# Editing a minibinder against a Corynebacterium bovis UPF0102 protein

The starting design is a 90-residue minibinder that lays several β-strands against UPF0102 protein FHU32_001490 from Corynebacterium bovis.

Target: MDTCEIGRFGEDIAAAYLEARGYEVVDRNVRACGGEVDLVATVGAGGAAGGPTGDGPRDVVFVEVKYRSSDAMGVGAEAVTATKLRTVSRVGGAWLAAHPEIRPRAVRIDVIDITGGEVTHYRDVTR

Starting binder: QGYIERLPGGKLLVHSPNDVFVAEPPKDPKDRERKARVRDQKTHRSGTATLIQDPKDPNVYDVTLKIKEREDSDDPDDVEVRRYRLRLRQ

Computed backbone of the complex, before any changes:
Amino acid sequence: MDTCEIGRFGEDIAAAYLEARGYEVVDRNVRACGGEVDLVATVGAGGAAGGPTGDGPRDVVFVEVKYRSSDAMGVGAEAVTATKLRTVSRVGGAWLAAHPEIRPRAVRIDVIDITGGEVTHYRDVTR
Amino acid sequence: QGYIERLPGGKLLVHSPNDVFVAEPPKDPKDRERKARVRDQKTHRSGTATLIQDPKDPNVYDVTLKIKEREDSDDPDDVEVRRYRLRLRQ
């Protein structure tokens, strides 16, 4: 079984999920500084729920995708480790430096967990 | 239970009880049948899904997953079959 194919399958699902909710996926599999970010997306201020469309300010969202089998009850969504958050932050910073035309209002890290037919979107996991 | 979400471009995001997958629109827009590639999330075994839109309720799909029992099998009947009747969420 090719782990790249499995990872791509999960990332396609996460990208589709985000696009249905007003996000625009602008980059994927960003590699920098010895790390990787699965998806980079933008969304209007206040998310899909209420921000103006078009020219308004946008948030940049770095997305970690978890694609895993169902587990027994009591094993909740596996938390993203502090080390992984530091890696995503480092790679995200490099990505922003490479895209100076993008002036985000805010930058955040989200997790999309795809487990057992469920997609769960954890927003702003660095809080 | 599971459900289906509408996606841009006529695609569907299918949330079955055990699997999530994307189904492309049919080539003929009048065709009620779609096929999609799937993977069993637990074992990563490959498979196909067939979605048939209910002719009397366009928000309902009969979904059949056929997942290989063994990844290297050439036998089309060597599959695990899962059947669902899922509703599109608005």
């Amino acid at each position: 079984m090719d782990t790249c194919e499995i990872g791509r399958f999960g990332e396609d699902i996460a990208a589709a999920y985000l696009e249905a909710r007003g996000y625009e996926v602008v980059d994927r599999n960003v590699r920098a500084c010895g790390g990787e970010v699965d998806l980079v997306a933008t969304v209007g201020a206040g998310g899909a729920a209420g921000g103006p469309t078009g020219d308004g300010p946008r948030d940049v969202v770095f997305v970690e995708v978890k694609y895993r089998s169902s587990d027994a009850m009591g094993v909740g969504a596996e938390a993203v480790t502090a080390t992984k958050l530091r890696t995503v932050s480092r790679v995200g910073g490099a990505w922003l430096a490479a895209h100076p035309e993008i002036r985000p209002r805010a930058v955040r890290i989200d997790v999309i967990d795809i487990t057992g037919g469920e997609v769960t979107h954890y927003r702003d996991v660095t809080r | 239970q599971g459900y289906i979400e509408r996606l841009p471009g006529g695609k569907l995001l299918v949330h079955s009880p055990n699997d999530v997958f994307v189904a492309e629109p049919p080539k003929d827009p009048k065709d009620r049948e779609r096929k999609a590639r799937v993977r069993d999330q637990k074992t990563h075994r490959s498979g196909t899904a067939t979605l048939i839109q209910d002719p009397k309720d366009p928000n309902v799909y009969d979904v059949t997953l056929k997942i290989k029992e063994r990844e290297d099998s050439d036998d089309p009947d060597d599959v695990e079959v899962r059947r669902y009747r899922l509703r599109l969420r608005q």

Along the target's helical face, binder Leu7 rests on Ala16 and Ala20, binder Leu13 meets Tyr17, and binder Glu5 forms a salt bridge with Arg21. Binder Arg39 and His44 lie against target Phe9 and Ile6, respectively, while binder Val20 sits among target Ile13, Gly117 and Val119. From a binder loop, Gln41 hydrogen-bonds to the target backbone at Arg68, Ile114, Gly116 and Gly117.

All structures and binding outcomes here come from computation, not experiment. Each round edits the best design so far, the incumbent, and is compared with it.

## Round 1: P17E

P17E ranks better and becomes the incumbent. Proline and glutamate alike only graze target Gly116 from this binder loop. Elsewhere, binder Asn18 gains a backbone hydrogen bond with target Gly117, and binder Lys11 a salt bridge with target Glu19. Removing proline's ring may let the neighboring backbone settle differently.

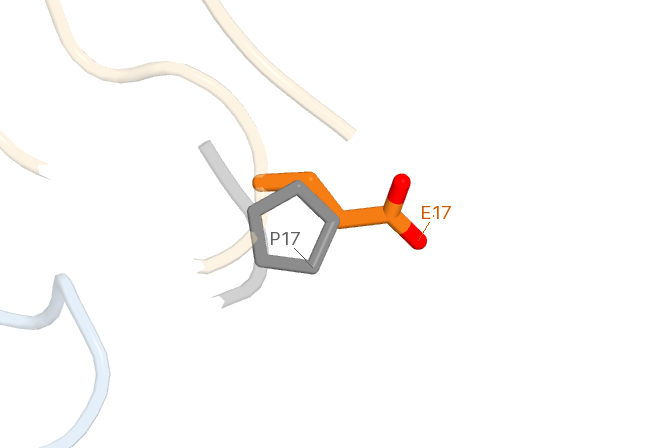
P17E, with the old side chain gray and the new one orange; target residues, blue in the close-ups, are too distant to appear here. The close-ups each come from a single predicted structure, whose polar contacts are dashed; the text goes by what most predictions agree on, which may be fewer bonds.

## Round 2: L13Q+F21W+V22L

L13Q+F21W+V22L is predicted to bind far worse and is dropped. In the incumbent, Leu13 covers target Ala16 and Tyr17, while binder Phe21 and Val22 skim the helix around target Ile13. The variant cannot be placed reliably on the target. A polar amide on a nonpolar patch or an oversized indole could be responsible, but the edits are not separated.

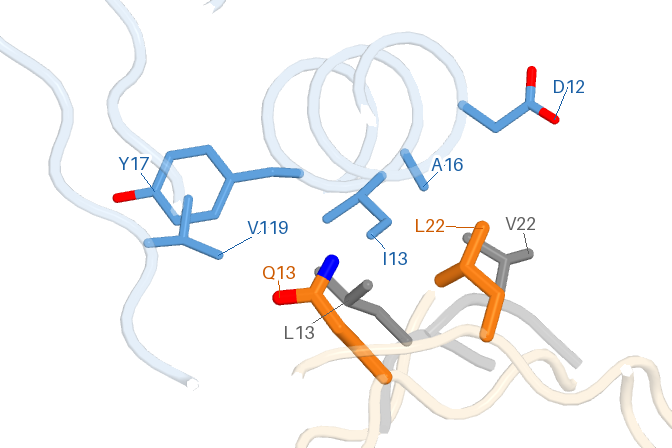
L13Q and V22L beside target Asp12, Ile13, Ala16, Tyr17 and Val119.

## Round 3: L13F

With L13F the design is more likely to bind, by the model, and the edit is kept. On binder strand 2, phenylalanine preserves leucine's contacts with target Ala16 and Tyr17 and also reaches Ile13. The broader ring probably covers this hydrophobic patch more fully, although binder Val20 loses touch with target Val119.

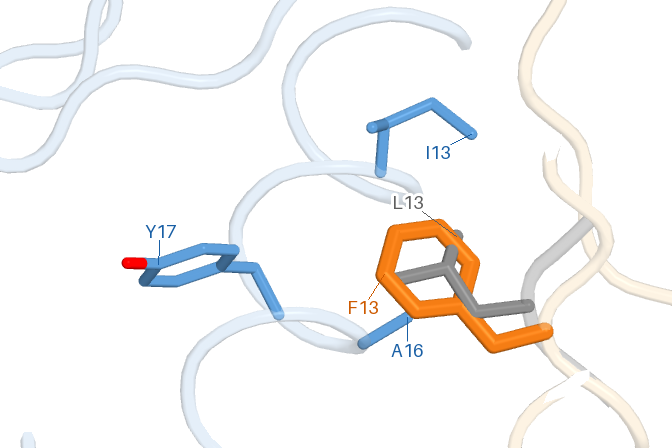
L13F with target Ile13, Ala16 and Tyr17.

## Round 4: F21Q

F21Q is far inferior by the score, so the incumbent stands. Phe21, on binder strand 3, lies against target Phe9, and with glutamine there the model finds no dependable binding arrangement. The likely explanation is that a flexible, polar amide replaces an aromatic contact poorly.

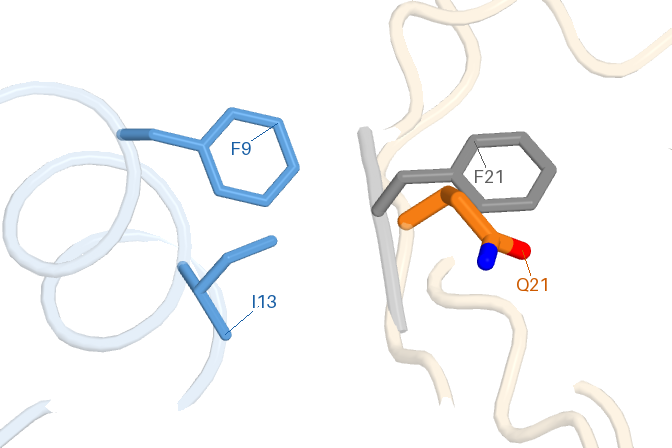
F21Q near target Phe9 and Ile13.

## Round 5: N18Y

N18Y ranks far worse and is set aside. The binder's loop asparagine only brushes target Gly116 and Gly117, yet tyrosine leaves the whole placement uncertain. Such light contacts do not explain so large a loss, though the ring might crowd the target loop or distort the binder's turn.

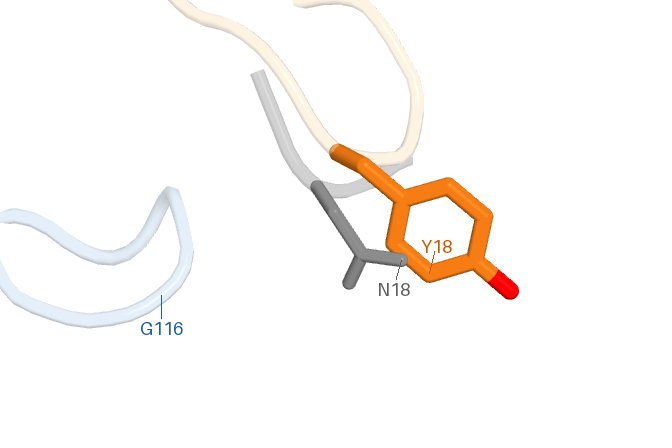
N18Y next to target Gly116.

## Round 6: V20I

V20I is predicted to bind better and carries forward. Valine on binder strand 3 contacts target Ile13, and isoleucine extends to Gly117 as well, plausibly filling a small gap while keeping the β-branching that suits a strand. Binder Lys42 also meets target Ser70. The gain comes despite losing the salt bridge from binder Glu5 to target Arg21.

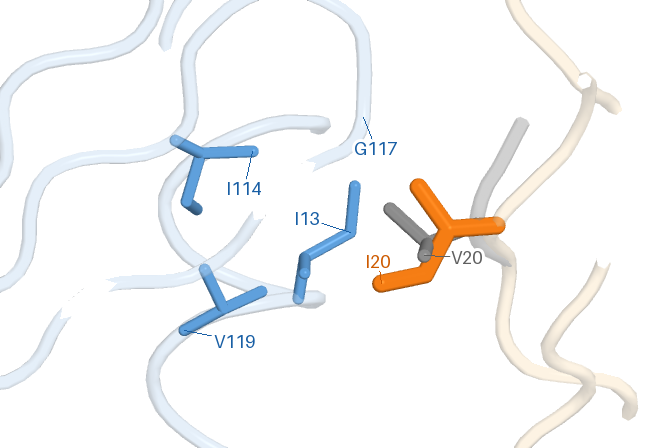
V20I among target Ile13, Ile114, Gly117 and Val119.

## Round 7: L7A+I20L+R37A

L7A+I20L+R37A makes binding far less likely, by the model, and none of it is kept. Binder Leu7 spans target Ala16, Glu19 and Ala20, whereas alanine hardly reaches Ala16. Binder Leu20 retains isoleucine's partners, and position 37 only skims target Phe9 before and after. Lost packing at position 7 is the most visible suspect, but the other edits may contribute.

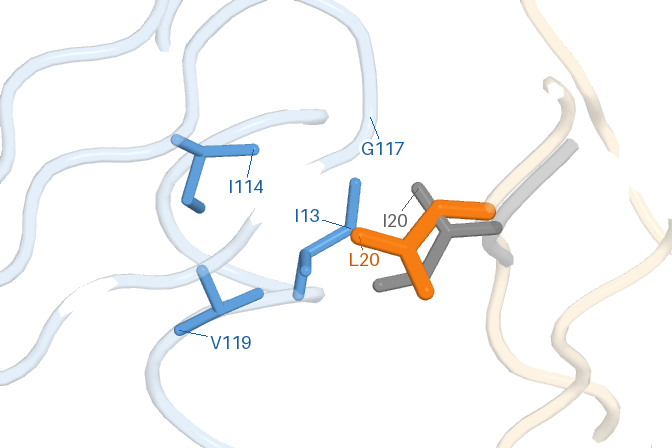
I20L with target Ile13, Ile114, Gly117 and Val119.

## Round 8: F13L

The reversion F13L ranks worse, so the incumbent keeps Phe13. Leucine holds target Ala16 and Tyr17 but gives up Ile13, and binder Gln41 loses its hydrogen bond to target Gly117. This mirrors round 3 and supports the idea that the ring's extra reach helps in this background.

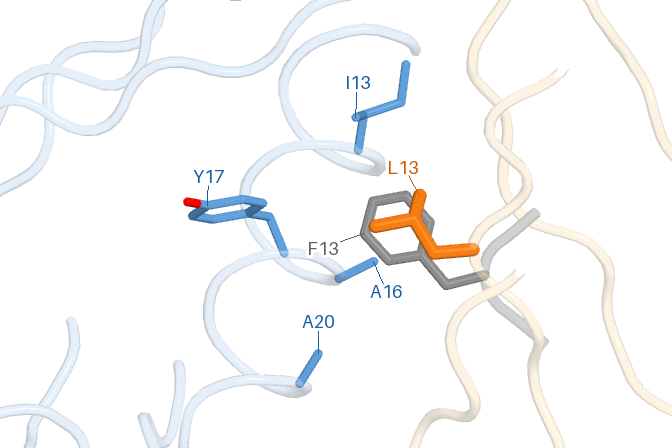
F13L facing target Ile13, Ala16, Tyr17 and Ala20.

## Round 9: H44N

H44N is inferior by the score and is discarded. On binder strand 5, histidine nestles against target Ile6, Tyr67, Arg68 and Ser69 and hydrogen-bonds to the Ser69 backbone. Asparagine makes no lasting contact, and binder Gln41 and Lys42 lose backbone bonds to target Ser70 and Asp71. The small amide seems unable to fill the same space.

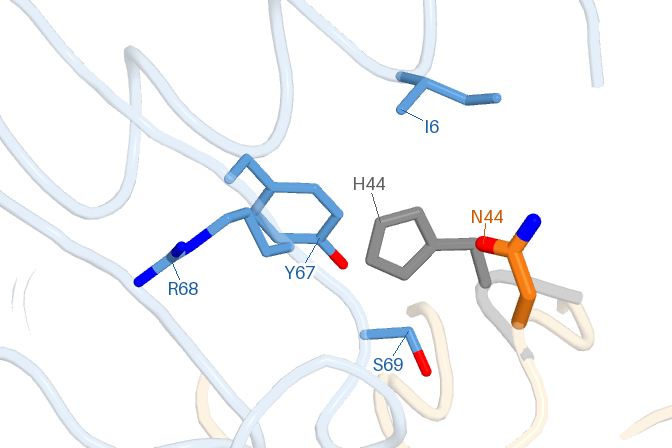
H44N beside target Ile6, Tyr67, Arg68 and Ser69.

## Round 10: H44Q

With H44Q the design is predicted to bind far worse, and His44 stays. Glutamine makes only glancing contact with target Ile6, Tyr67 and Ser69, lacking histidine's bond to the Ser69 backbone. Binder Arg39 also loses a salt bridge with target Glu5. Since a longer amide is no remedy, side-chain shape and packing may matter more than reach.

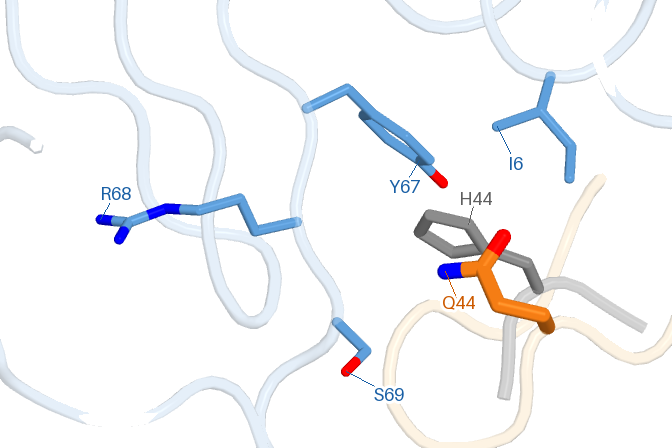
H44Q with target Ile6, Tyr67, Arg68 and Ser69.

## Round 11: G9S+D19I

G9S+D19I is superior by the score and takes over as incumbent. Binder Gly9 has no stable partner, but serine hydrogen-bonds to target Glu19 through both backbone and side chain. Binder Pro8 joins it there, while the binder's Lys11 salt bridge is lost. Binder position 19 stays off the target, although isoleucine may favor its strand. The serine bonds are an appealing explanation, but neither edit is tested alone.

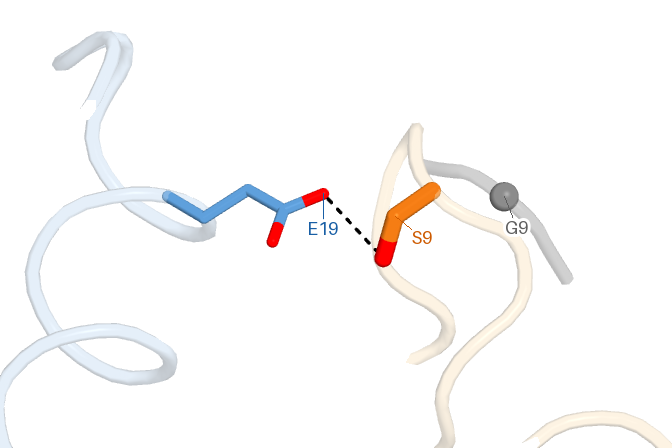
G9S and target Glu19.

## Round 12: L7H+H44R

L7H+H44R ranks far worse, leaving the incumbent in place. Binder His7 keeps leucine's partners and adds a hydrogen bond to target Glu19. Binder Arg44 keeps the hold on target Ser69 and adds a salt bridge to Asp71. However, binder Pro8 and Ser9 let go of target Glu19. Histidine may compete for that glutamate, or either substitute may be costly to bury. New polar contacts evidently do not guarantee a better prediction.

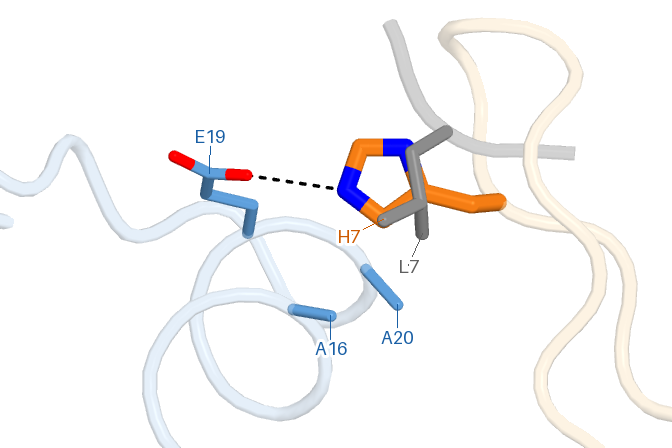
L7H against target Ala16, Glu19 and Ala20.

## Round 13: E71R

E71R ranks about level with the incumbent and is not adopted. Glutamate in this binder loop hydrogen-bonds to the backbone of target Met1, while arginine finds no consistent partner. That bond to the target's chain end appears to contribute little, since even a charge reversal is tolerated.

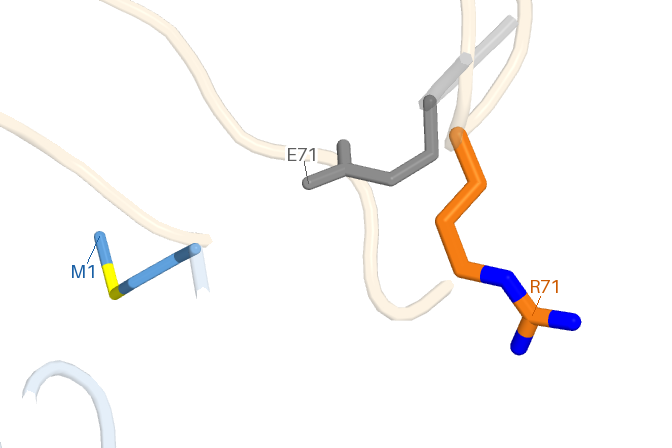
E71R near target Met1.

## Round 14: F21Y

By the model, F21Y is less likely to bind, so Phe21 remains. Phenylalanine sits against target Phe9, whereas tyrosine only grazes Phe9 and Ile13. In this incumbent, accommodating the added hydroxyl may shift the ring away from its aromatic partner.

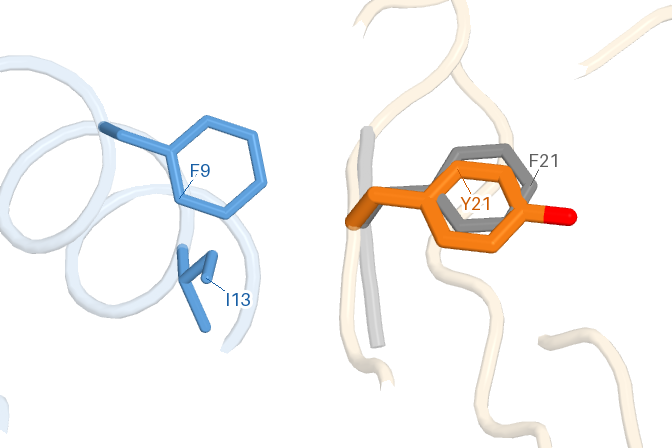
F21Y beside target Phe9 and Ile13.

## Round 15: F13L+S16L+E17P

F13L+S16L+E17P is predicted to bind better, and all three edits carry forward. Binder Leu13 again gives up target Ile13, but binder Val22 now contacts it. Binder Leu16 lightly meets target Gly117, where serine had no regular contact, and binder position 17 shifts its faint contact from Gly117 to Gly116.

Next door, binder Asn18 gains a hydrogen bond to target Ser70 and a backbone bond with Gly116, suggesting a repositioned turn. F13L alone ranks worse in round 8, so its cost may be offset or absent in this new setting.

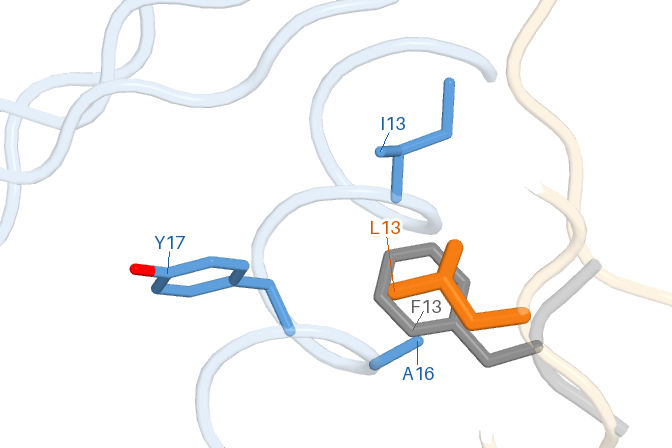
F13L with target Ile13, Ala16 and Tyr17.

## Round 16: R37Q+Q41W+H44L

R37Q+Q41W+H44L is far inferior by the score and is rejected. Replacing binder Arg37 removes a salt bridge with target Glu5 and contact with Met1. Binder Trp41 lies on target Phe9, Gly116 and Gly117 but reproduces none of glutamine's hydrogen bonds. Binder Leu44 still touches target Ser69 without bonding to it. Losing the Gln41 network is a plausible main cause, though it is not isolated.

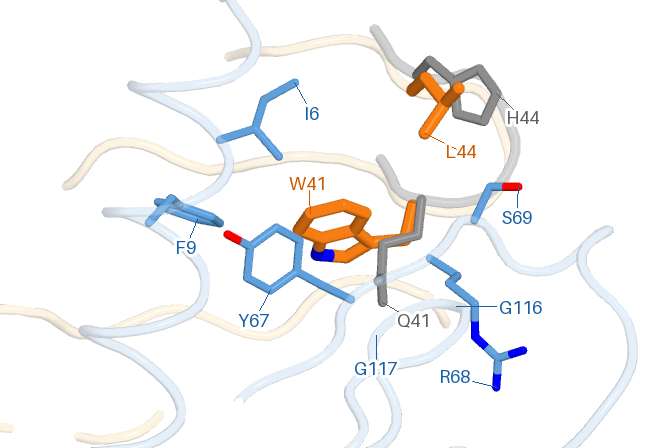
Q41W and H44L among target Ile6, Phe9, Tyr67, Arg68, Ser69, Gly116 and Gly117.

## Round 17: F21Y

On the current incumbent, F21Y is predicted to bind about as well, and it is not taken up. This time tyrosine preserves phenylalanine's contact with target Phe9. Together with round 14, this suggests that the hydroxyl is acceptable when the surroundings let the ring stay seated.

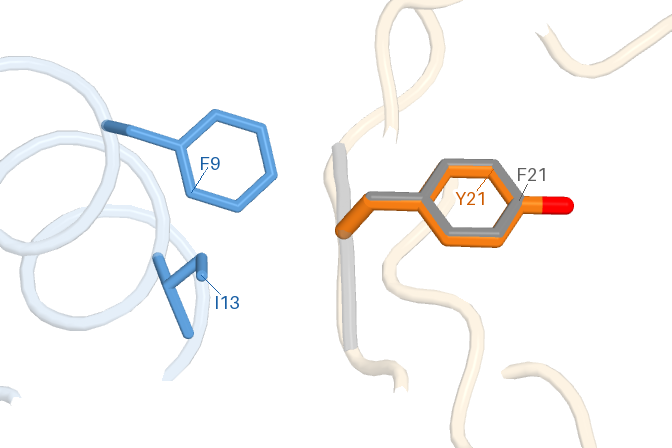
F21Y with target Phe9 and Ile13.

## Round 18: L7M+H44L

L7M+H44L leaves the ranking essentially unchanged, and the incumbent stays. Binder Met7 covers target Ala16, Glu19 and Ala20 as leucine does. Binder Leu44 rests on target Ser69 without histidine's hydrogen bond. Unless the edits offset each other, nonpolar bulk seems sufficient at both sites, which points toward R37Q or Q41W for the loss in round 16.

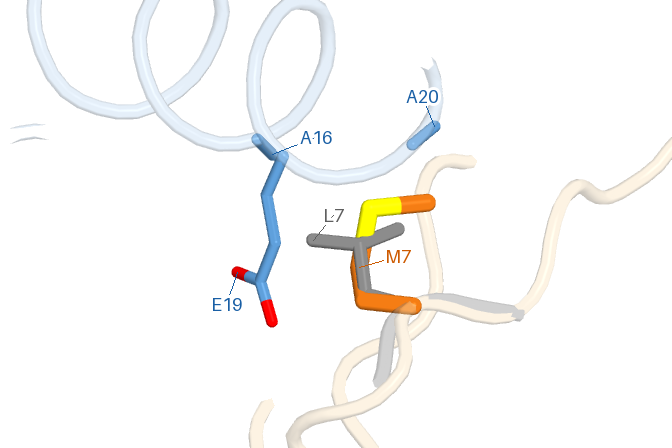
L7M against target Ala16, Glu19 and Ala20.

## Round 19: I20S

I20S ranks worse and is not kept. Serine still contacts target Ile13 and Gly117 and even adds a hydrogen bond to the Gly117 backbone, but binder Gln41 and His44 lose bonds to target Ser69. The new bond probably cannot repay the loss of hydrophobic bulk.

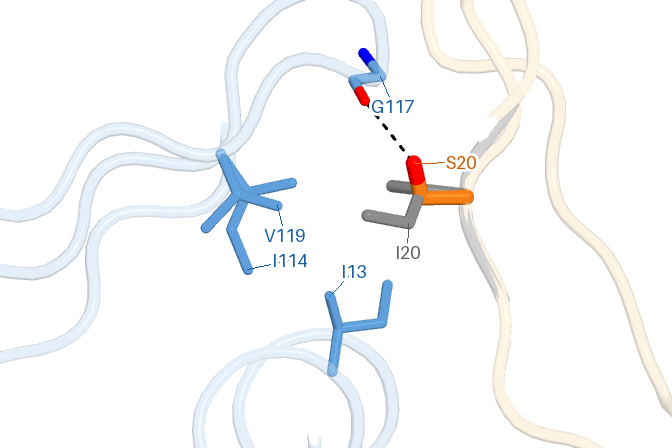
I20S among target Ile13, Ile114, Gly117 and Val119.

## The best design and what the target wants

The round 15 design is the best overall, ranking far better than the start with a confidently predicted interface. Its net edits are G9S+S16L+D19I+V20I, since positions 13 and 17 return to their starting residues.

Final binder: QGYIERLPSGKLLVHLPNIIFVAEPPKDPKDRERKARVRDQKTHRSGTATLIQDPKDPNVYDVTLKIKEREDSDDPDDVEVRRYRLRLRQ

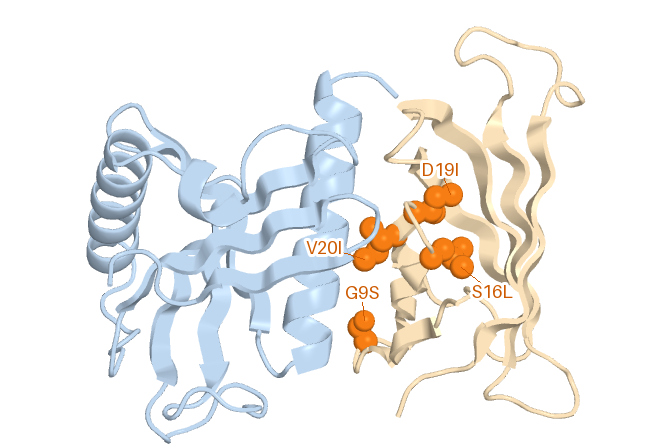
The final complex, with the target pale blue, the binder pale orange and side chains that differ from the start as orange spheres.

Against the target's helical face, the predictions favor hydrophobic side chains: leucine or possibly methionine at binder position 7, isoleucine at 20 beside target Ile13, and phenylalanine at 21 against target Phe9, with tyrosine tolerated in only one background. Binder position 13 prefers phenylalanine in single-edit comparisons, though leucine serves alongside Leu16 and Pro17.

Around that core, the favored design uses binder Gln41 and Asn18 to hydrogen-bond with the target segments around Ser70 and Gly116. Binder Ser9 pairs with target Glu19, and binder Arg37 with target Glu5. The outcomes supporting positions 9, 37 and 41 all come from combined edits. Binder position 44 appears to need a side chain that fits snugly against target Ser69, either histidine or perhaps leucine.

The predictions argue against serine at binder position 20, glutamine at 21, tyrosine at 18 and amides at 44, and less directly against shrinking Leu7 or replacing Gln41 with a bulky aromatic. They favor keeping the hydrophobic core filled and adding hydrogen bonds only where the existing packing survives.